Biochemist: The target is an archaeal Holliday junction resolvase: MNEEDLRTIVIRDLQAKGINVMNFKSGTFDLMVEGSNPLILELKMITVGGKKGFIEKENVHKKGFAFTEDQTHEILKSKFPVYVLANDGHDYYLFNPKWVKFQVEELKGHDQAIVYEFRWNDNDWNVVPPTTYDEAIISIVRIVSRR

The starting design is a 94-residue minibinder: MSELEKKTPEEVAEELYEEISKMNLSEKEKYELFKKKAKEVIEYYAELVKEDKVDYVDIIELQDYFFDYRFEDGKIVYIKGSGNGFAYLLRKLK

The predicted pose of the binder on its target:
Amino acid sequence: MNEEDLRTIVIRDLQAKGINVMNFKSGTFDLMVEGSNPLILELKMITVGGKKGFIEKENVHKKGFAFTEDQTHEILKSKFPVYVLANDGHDYYLFNPKWVKFQVEELKGHDQAIVYEFRWNDNDWNVVPPTTYDEAIISIVRIVSRR
Amino acid sequence: MSELEKKTPEEVAEELYEEISKMNLSEKEKYELFKKKAKEVIEYYAELVKEDKVDYVDIIELQDYFFDYRFEDGKIVYIKGSGNGFAYLLRKLK
Repeated sequence: MNEEDLRTIVIRDLQAKGINVMNFKSGTFDLMVEGSNPLILELKMITVGGKKGFIEKENVHKKGFAFTEDQTHEILKSKFPVYVLANDGHDYYLFNPKWVKFQVEELKGHDQAIVYEFRWNDNDWNVVPPTTYDEAIISIVRIVSRR
Repeated sequence: MSELEKKTPEEVAEELYEEISKMNLSEKEKYELFKKKAKEVIEYYAELVKEDKVDYVDIIELQDYFFDYRFEDGKIVYIKGSGNGFAYLLRKLK
């Protein structure tokens, strides 16, 4: 399943639960999920080990994904919380805005990055545990509906 | 079942911070221990999600509070909304 397929399914399933979703077809981010606590939802496909030829020895088994340069800038300035829904074909991760912002800040503080890529091991203390697709969707519904 | 209230994510984070702060450890050792204990608490909650006792979103909220503890001027401080200051400060000090 690619990112476009995931976007279609996520929109369908959120709408089926009564949630309004704005699809940013040509924008910096993928979705605005509306509600009492609206959020931006970025969809990412996880890879292992990063790009060929750029893999550091310590990253060879790490899961990760990348942001575009525009996304890194907007994450730092965004007035809405930015969540990332990532999947590796089996597990789903719903990354919270503080984690996302922290990772972007790390990339920009490191040096002039050619690749805006995050890598993690599931043993890393600050990585949310993997979950199911359905639980991730229910969690998004709960977040935007909180009051 | 006990009448023990389920602790809020904020209460869990605060209790962990207080426990570690009292230890006779260096600030770096306290930070490493905090990371280990925070991971253990998150893994415990992940098991509770599988048992339908808490929601996955509660783990997300718990991590939010763990990320608010910052390492400033050699001291551990809590700044609501600040994010994962511990990891950020330590990486700057490398």

How does it sit?

Structural biologist: The binder's second and third helices lie against a target loop running from Asp122 to Thr131, and the third also reaches the target's Leu94, Lys98 and Ile143. The binder's Asp55 and Asp68 form salt bridges with the target's Arg142 and Lys98. Every structure and outcome here is computed, and none is measured.

Biochemist: Give me a call on the binder's Asn84 to Arg: keep, cut, or indifferent?

Structural biologist: Keep; predicted binding improves, and this becomes the parent, the best design so far. Asn84, in the fourth helix, has no steady target contact, and the arginine lands near the target's Arg146, a like charge, which hardly explains a gain. The pose shifts, though, and the binder's Gln63 acquires a hydrogen bond to the backbone of the target's Trp125, so the benefit may be indirect.

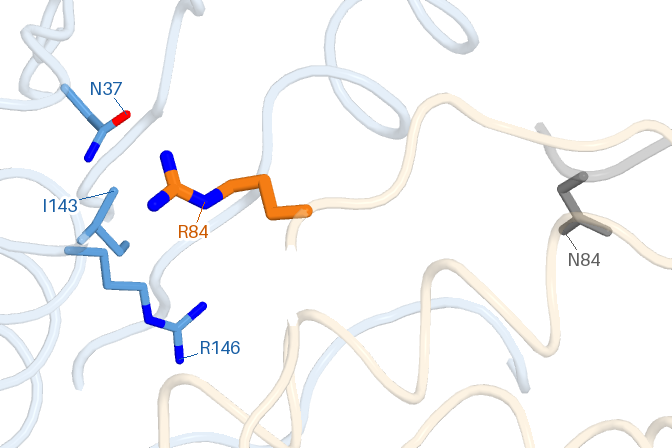
Asn84 to Arg near the target's Ile143 and Arg146, with the old binder laid onto the new pose, the old side chain gray, the new one orange and target residues blue. Throughout, dashed lines are the polar contacts of just the one model drawn; only those that persist from model to model count as bonds in the text.

Biochemist: With Lys39 to Glu, Val57 to Ile and Phe66 to Tyr, does it bind more tightly or more loosely than the parent?

Structural biologist: Far more loosely, by prediction, with no reliable placement. In the parent, Lys39 on the second helix hydrogen-bonds to the backbone of the target's Asp122. On the third, Val57 rests against the target's Ile143 and Phe66 grazes its Trp125. Reversing a charge beside an acidic loop is my suspect, but the replacements can't be separated.

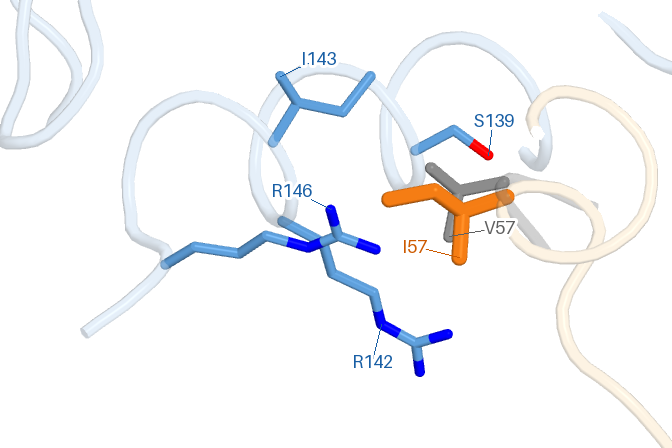
Val57 to Ile, with the target's Ser139, Arg142, Ile143 and Arg146.

Biochemist: Is the design with Lys39 to Tyr and Asp64 to Asn worse at binding than the parent?

Structural biologist: Yes, it is predicted to be much worse, and its pose is uncertain. The parent's Asp64, in the third helix, hydrogen-bonds to the target's Asn96 and lies against its Lys98. Both replacements remove a charge facing an opposite one, so either could be responsible.

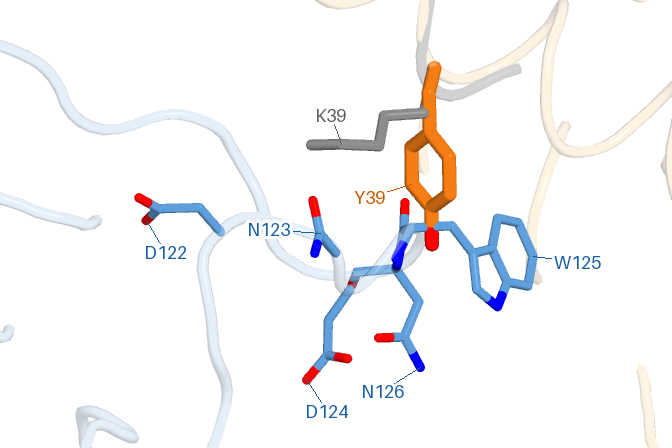
Lys39 to Tyr, laid onto the parent's pose, beside the target's Asp122 through Asn126.

Biochemist: True or false: Tyr56 to Met with Phe67 to Ile would cost the binder some binding.

Structural biologist: True; the predicted loss is large, and no convincing complex emerges. Tyr56, early in the third helix, hydrogen-bonds to the backbone of the target's Leu94 and Pro129, bonds that methionine's side chain cannot donate. Further along, Phe67 touches the target's Lys98, Phe102, Trp125 and Asn126, and branched isoleucine has less reach. Either change might do the damage.

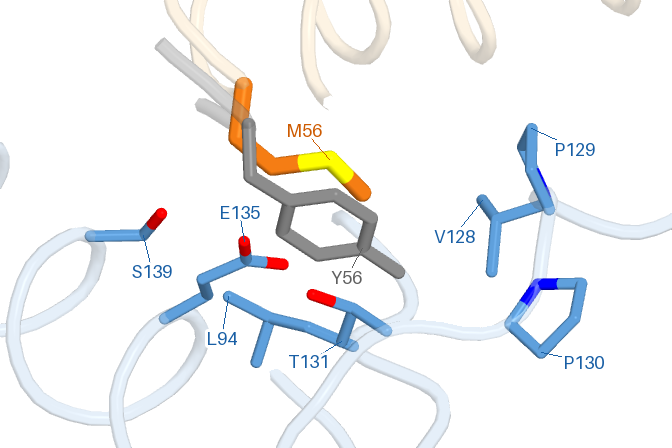
Tyr56 to Met among the target's Leu94, Pro129, Thr131 and Glu135.

Biochemist: Keep, cut, or indifferent on Lys39 to Arg with Phe67 to Tyr?

Structural biologist: Indifferent; predicted binding is flat, so the parent stays. Arg39 holds the backbone bond to the target's Asp122 and adds others to Asp124 and Val127. Tyr67 hydrogen-bonds to the target's Asn126 and meets Trp99 in place of Trp125. The new bonds bring no net gain, but the pair is tolerated, perhaps because it preserves a positive charge and an aromatic ring.

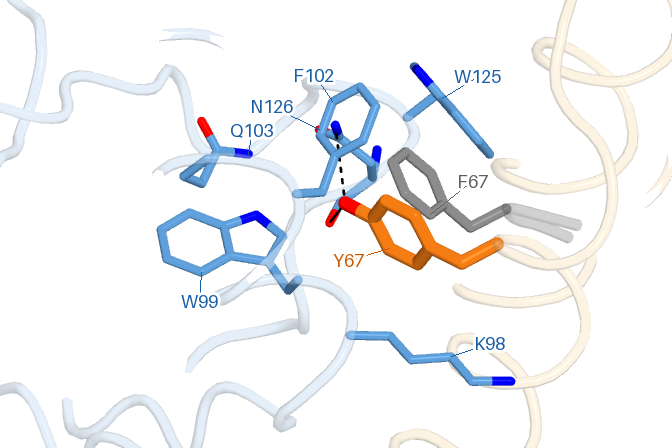
Phe67 to Tyr, with the target's Lys98, Trp99, Phe102, Trp125 and Asn126.

Biochemist: Do Val54 to Leu, Ile59 to Val and Gln63 to Met make binding tighter or looser?

Structural biologist: Much looser in the prediction, with a shifted pose. Binder position 54, in a loop, has no steady target contact either way. In the third helix, Val59 still touches the target's Pro129, while Met63 lies against the target's Asn126 and Val127 without glutamine's bond to the Trp125 backbone. Losing that amide may matter, though it isn't isolated here.

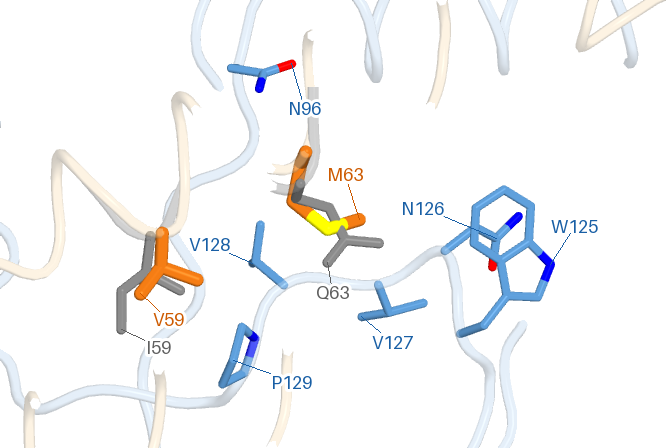
Gln63 to Met and Ile59 to Val, along the target's Trp125 through Pro129.

Biochemist: Is a design combining Lys39 to Arg, Ile59 to Pro and Gln63 to Asn a worse binder?

Structural biologist: Yes, far worse as modelled, and it cannot be placed with confidence. Arg39 was tolerated earlier, so I suspect the others. Proline could distort the third helix where Ile59 meets the target's Pro129, and asparagine may be too short to reach the target's loop.

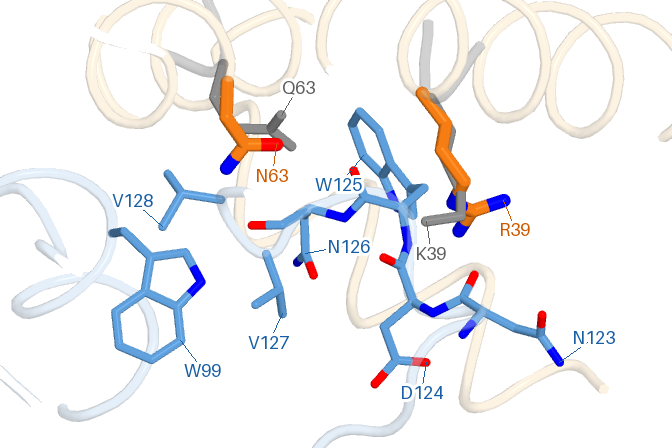
Gln63 to Asn and Lys39 to Arg, laid onto the parent's pose, with the target's Asn123 through Val128.

Biochemist: True or false: Tyr56 to His, alone, would cost binding.

Structural biologist: True; predicted binding falls sharply, with no dependable pose. Besides bonding to the target's backbone, the tyrosine fits against its Pro129, Thr131 and Glu135. Histidine is aromatic and can donate hydrogen bonds, but it is shorter, so I infer that the site needs tyrosine's reach as well as its polarity.

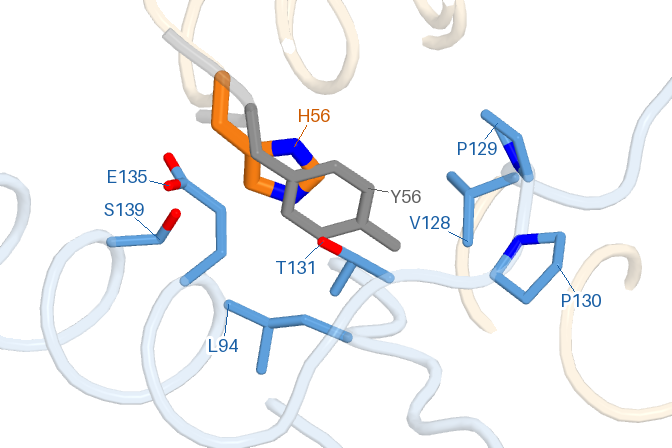
Tyr56 to His, laid onto the parent's pose, among the target's Leu94, Pro129, Thr131 and Glu135.

Biochemist: What's your call on Ala46 to Phe?

Structural biologist: Cut; predicted binding worsens greatly, and the placement becomes unreliable. Ala46, on the second helix, sits against the target's Pro129. A phenyl ring probably cannot fit where that methyl does without pushing the partners apart.

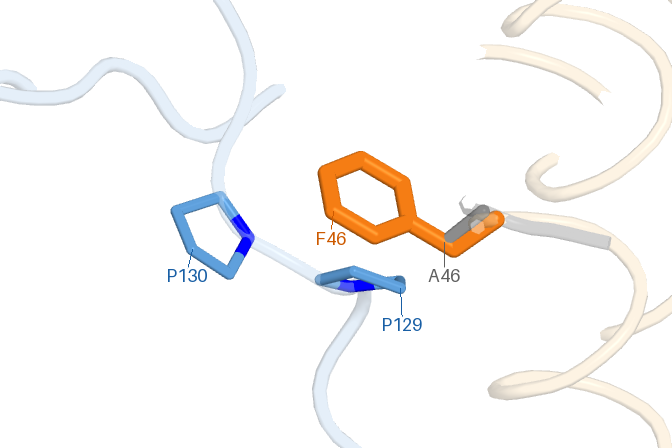
Ala46 to Phe beside the target's Pro129 and Pro130.

Biochemist: Does Asp68 to Val bind more tightly or more loosely than the parent?

Structural biologist: Far more loosely, the prediction says, and it finds no settled arrangement. Asp68, late in the third helix, forms a salt bridge with the target's Lys98. Valine cannot, and it is also a poor helix former. As this replacement comes alone, the position evidently matters, most likely for its charge.

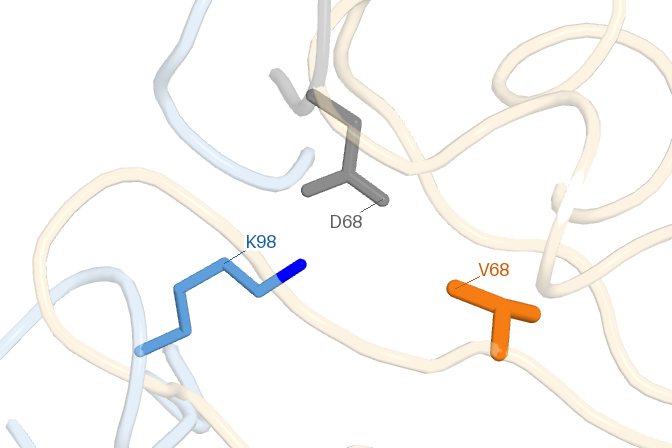
Asp68 to Val, laid onto the parent's pose, with the target's Lys98.

Biochemist: Is Asp55 to Gln with Ile60 to Ala worse than the parent?

Structural biologist: Yes, expected binding is far worse, and the pose is in doubt. Asp55, just before the third helix, pairs with the target's Arg142, while Ile60, within it, nestles against the target's Leu94 and Asn96. Glutamine removes the charge and alanine most of the nonpolar bulk; I can't divide the blame.

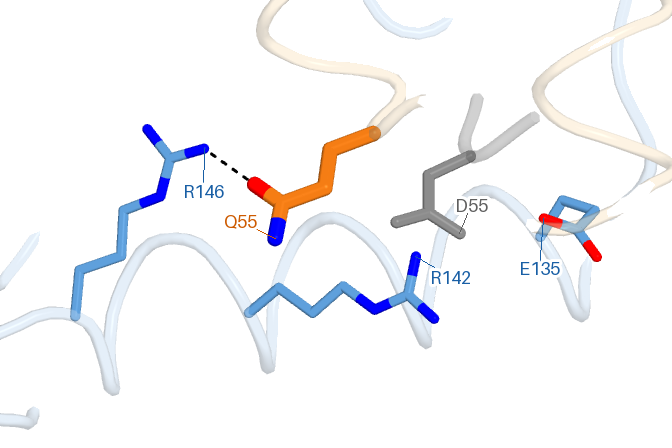
Asp55 to Gln, with the target's Glu135, Arg142 and Arg146.

Biochemist: True or false: Tyr56 to Asn with Arg70 to Phe would lose binding.

Structural biologist: True; a great deal is predicted to go, along with any trustworthy pose. Asparagine, like histidine, is probably too short to stand in for Tyr56. Arg70, on the binder's first strand, touches the target's Phe102, but the accompanying change hides whether a ring would suit it.

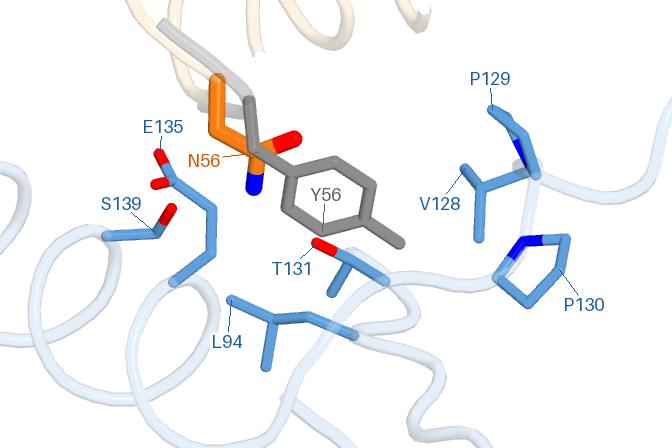
Tyr56 to Asn, laid onto the parent's pose, among the target's Leu94, Pro129, Thr131 and Glu135.

Biochemist: Keep, cut, or indifferent on Gln63 to Leu?

Structural biologist: Cut; modelled binding drops steeply, and no clear pose remains. Gln63 lies along the target's Asn126 and Val128 and bonds to its Trp125 backbone, which leucine's side chain cannot do. Taken with the methionine and asparagine designs, this suggests the loop prefers a long side chain with a polar tip.

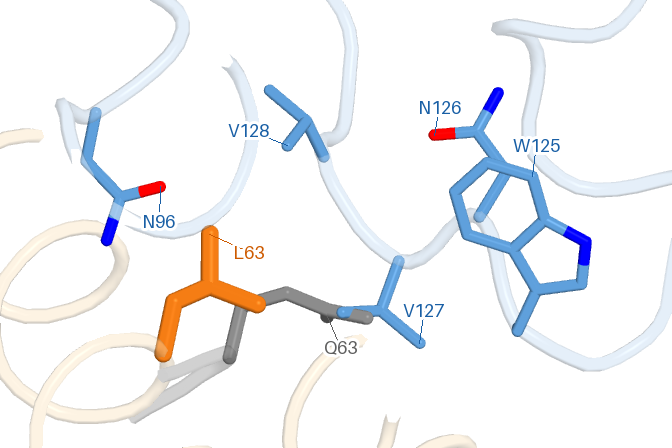
Gln63 to Leu, with the target's Asn96 and Trp125 through Val128.

Biochemist: Tighter or looser with Phe67 to Met and Tyr78 to Asn?

Structural biologist: Tighter, by prediction, and this is the new parent. Met67 retains phenylalanine's partners and adds the target's Trp99, perhaps because a flexible chain adapts well to those rings. Binder position 78, on the second strand, has no steady target contact before or after. As the pose shifts, the binder's Lys39 gains a bond to the target's Asp124 backbone, while Tyr56 loses its bond to the target's Leu94 and Gln63 its bond to Trp125. Neither replacement can take sole credit.

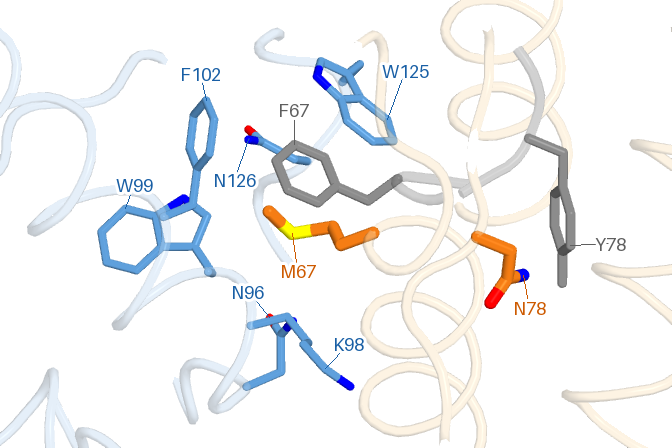
Phe67 to Met, made together with Tyr78 to Asn, near the target's Lys98, Trp99, Phe102 and Trp125.

Biochemist: Is the design with Asp55 to Glu, Ile60 to Val and Gly85 to Phe worse than that parent?

Structural biologist: No, it is predicted to bind better, and all three carry forward. Glu55 preserves the salt bridge to the target's Arg142, and Val60 still meets its Leu94 and Asn96. Position 85, in the binder's fourth helix, makes no steady target contact with either residue, and the binder's Gln63 and Asp64 lose interactions with the target's Asn96. The contacts don't explain the gain; replacing glycine might steady the helix.

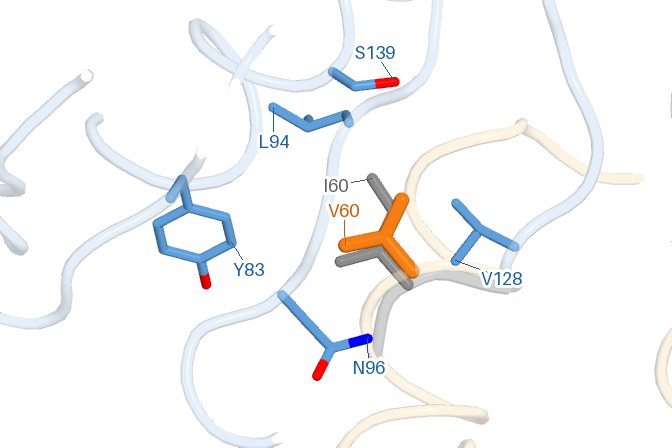
Ile60 to Val, with the target's Tyr83, Leu94, Asn96 and Val128.

Biochemist: True or false: Ile42 to Lys would cost binding.

Structural biologist: True; the predicted cost is large, so the parent stays. Ile42, on the second helix, leans on the target's Pro129. Lysine keeps that contact and bonds to the backbone of the target's Asp122, Asp124 and Val127, but the binder's Lys39 loses its own bonds to those aspartates. The lysines seem to compete for one site, and a charge now occupies a nonpolar position.

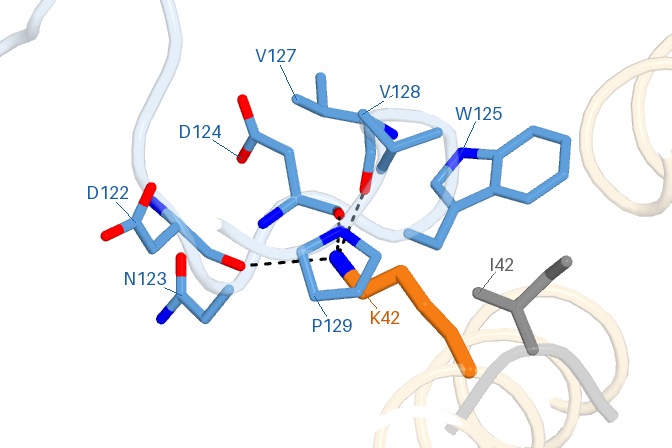
Ile42 to Lys, with the target's Asp122, Asp124, Val127 and Pro129.

Biochemist: Which design is best overall?

Structural biologist: The one carrying Asp55 to Glu, Ile60 to Val, Phe67 to Met, Tyr78 to Asn, Asn84 to Arg and Gly85 to Phe. It is predicted to bind far better than the start, with a confidently modelled interface: MSELEKKTPEEVAEELYEEISKMNLSEKEKYELFKKKAKEVIEYYAELVKEDKVEYVDIVELQDYFMDYRFEDGKIVNIKGSGRFFAYLLRKLK

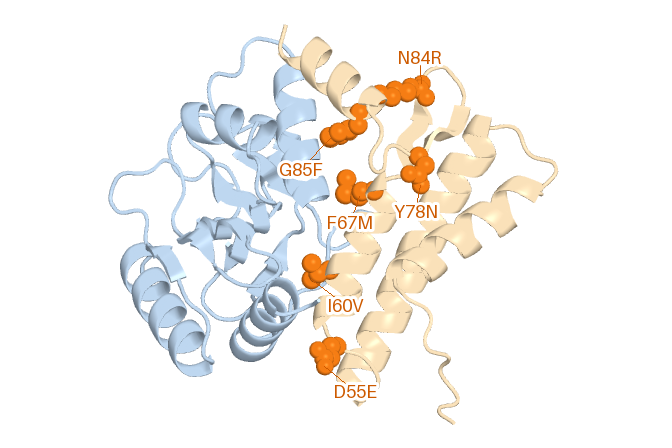
The final complex, with the target pale blue, the binder pale orange and side chains that differ from the start as orange spheres.

Biochemist: So what does this target want from a binder?

Structural biologist: The predictions favor Tyr56 reaching the target's backbone at Leu94 and Pro129, and Gln63 lying along the target's loop. Around the target's Pro129 they favor the binder's nonpolar Ile42 and Ile59 and small Ala46. They also favor an acid at binder position 68 facing the target's Lys98.

With less certainty, since these changes came in groups, they favor acids at binder positions 55 and 64, facing the target's Arg142 and Lys98; lysine or arginine at 39 for the acidic loop; valine or isoleucine at 60; and methionine or an aromatic ring at 67, beside the target's Trp99 and Phe102.

They argue against shortening Tyr56, making Gln63 nonpolar, enlarging Ala46 to a ring, removing the charge of Asp68, or crowding Lys39 with another lysine at 42.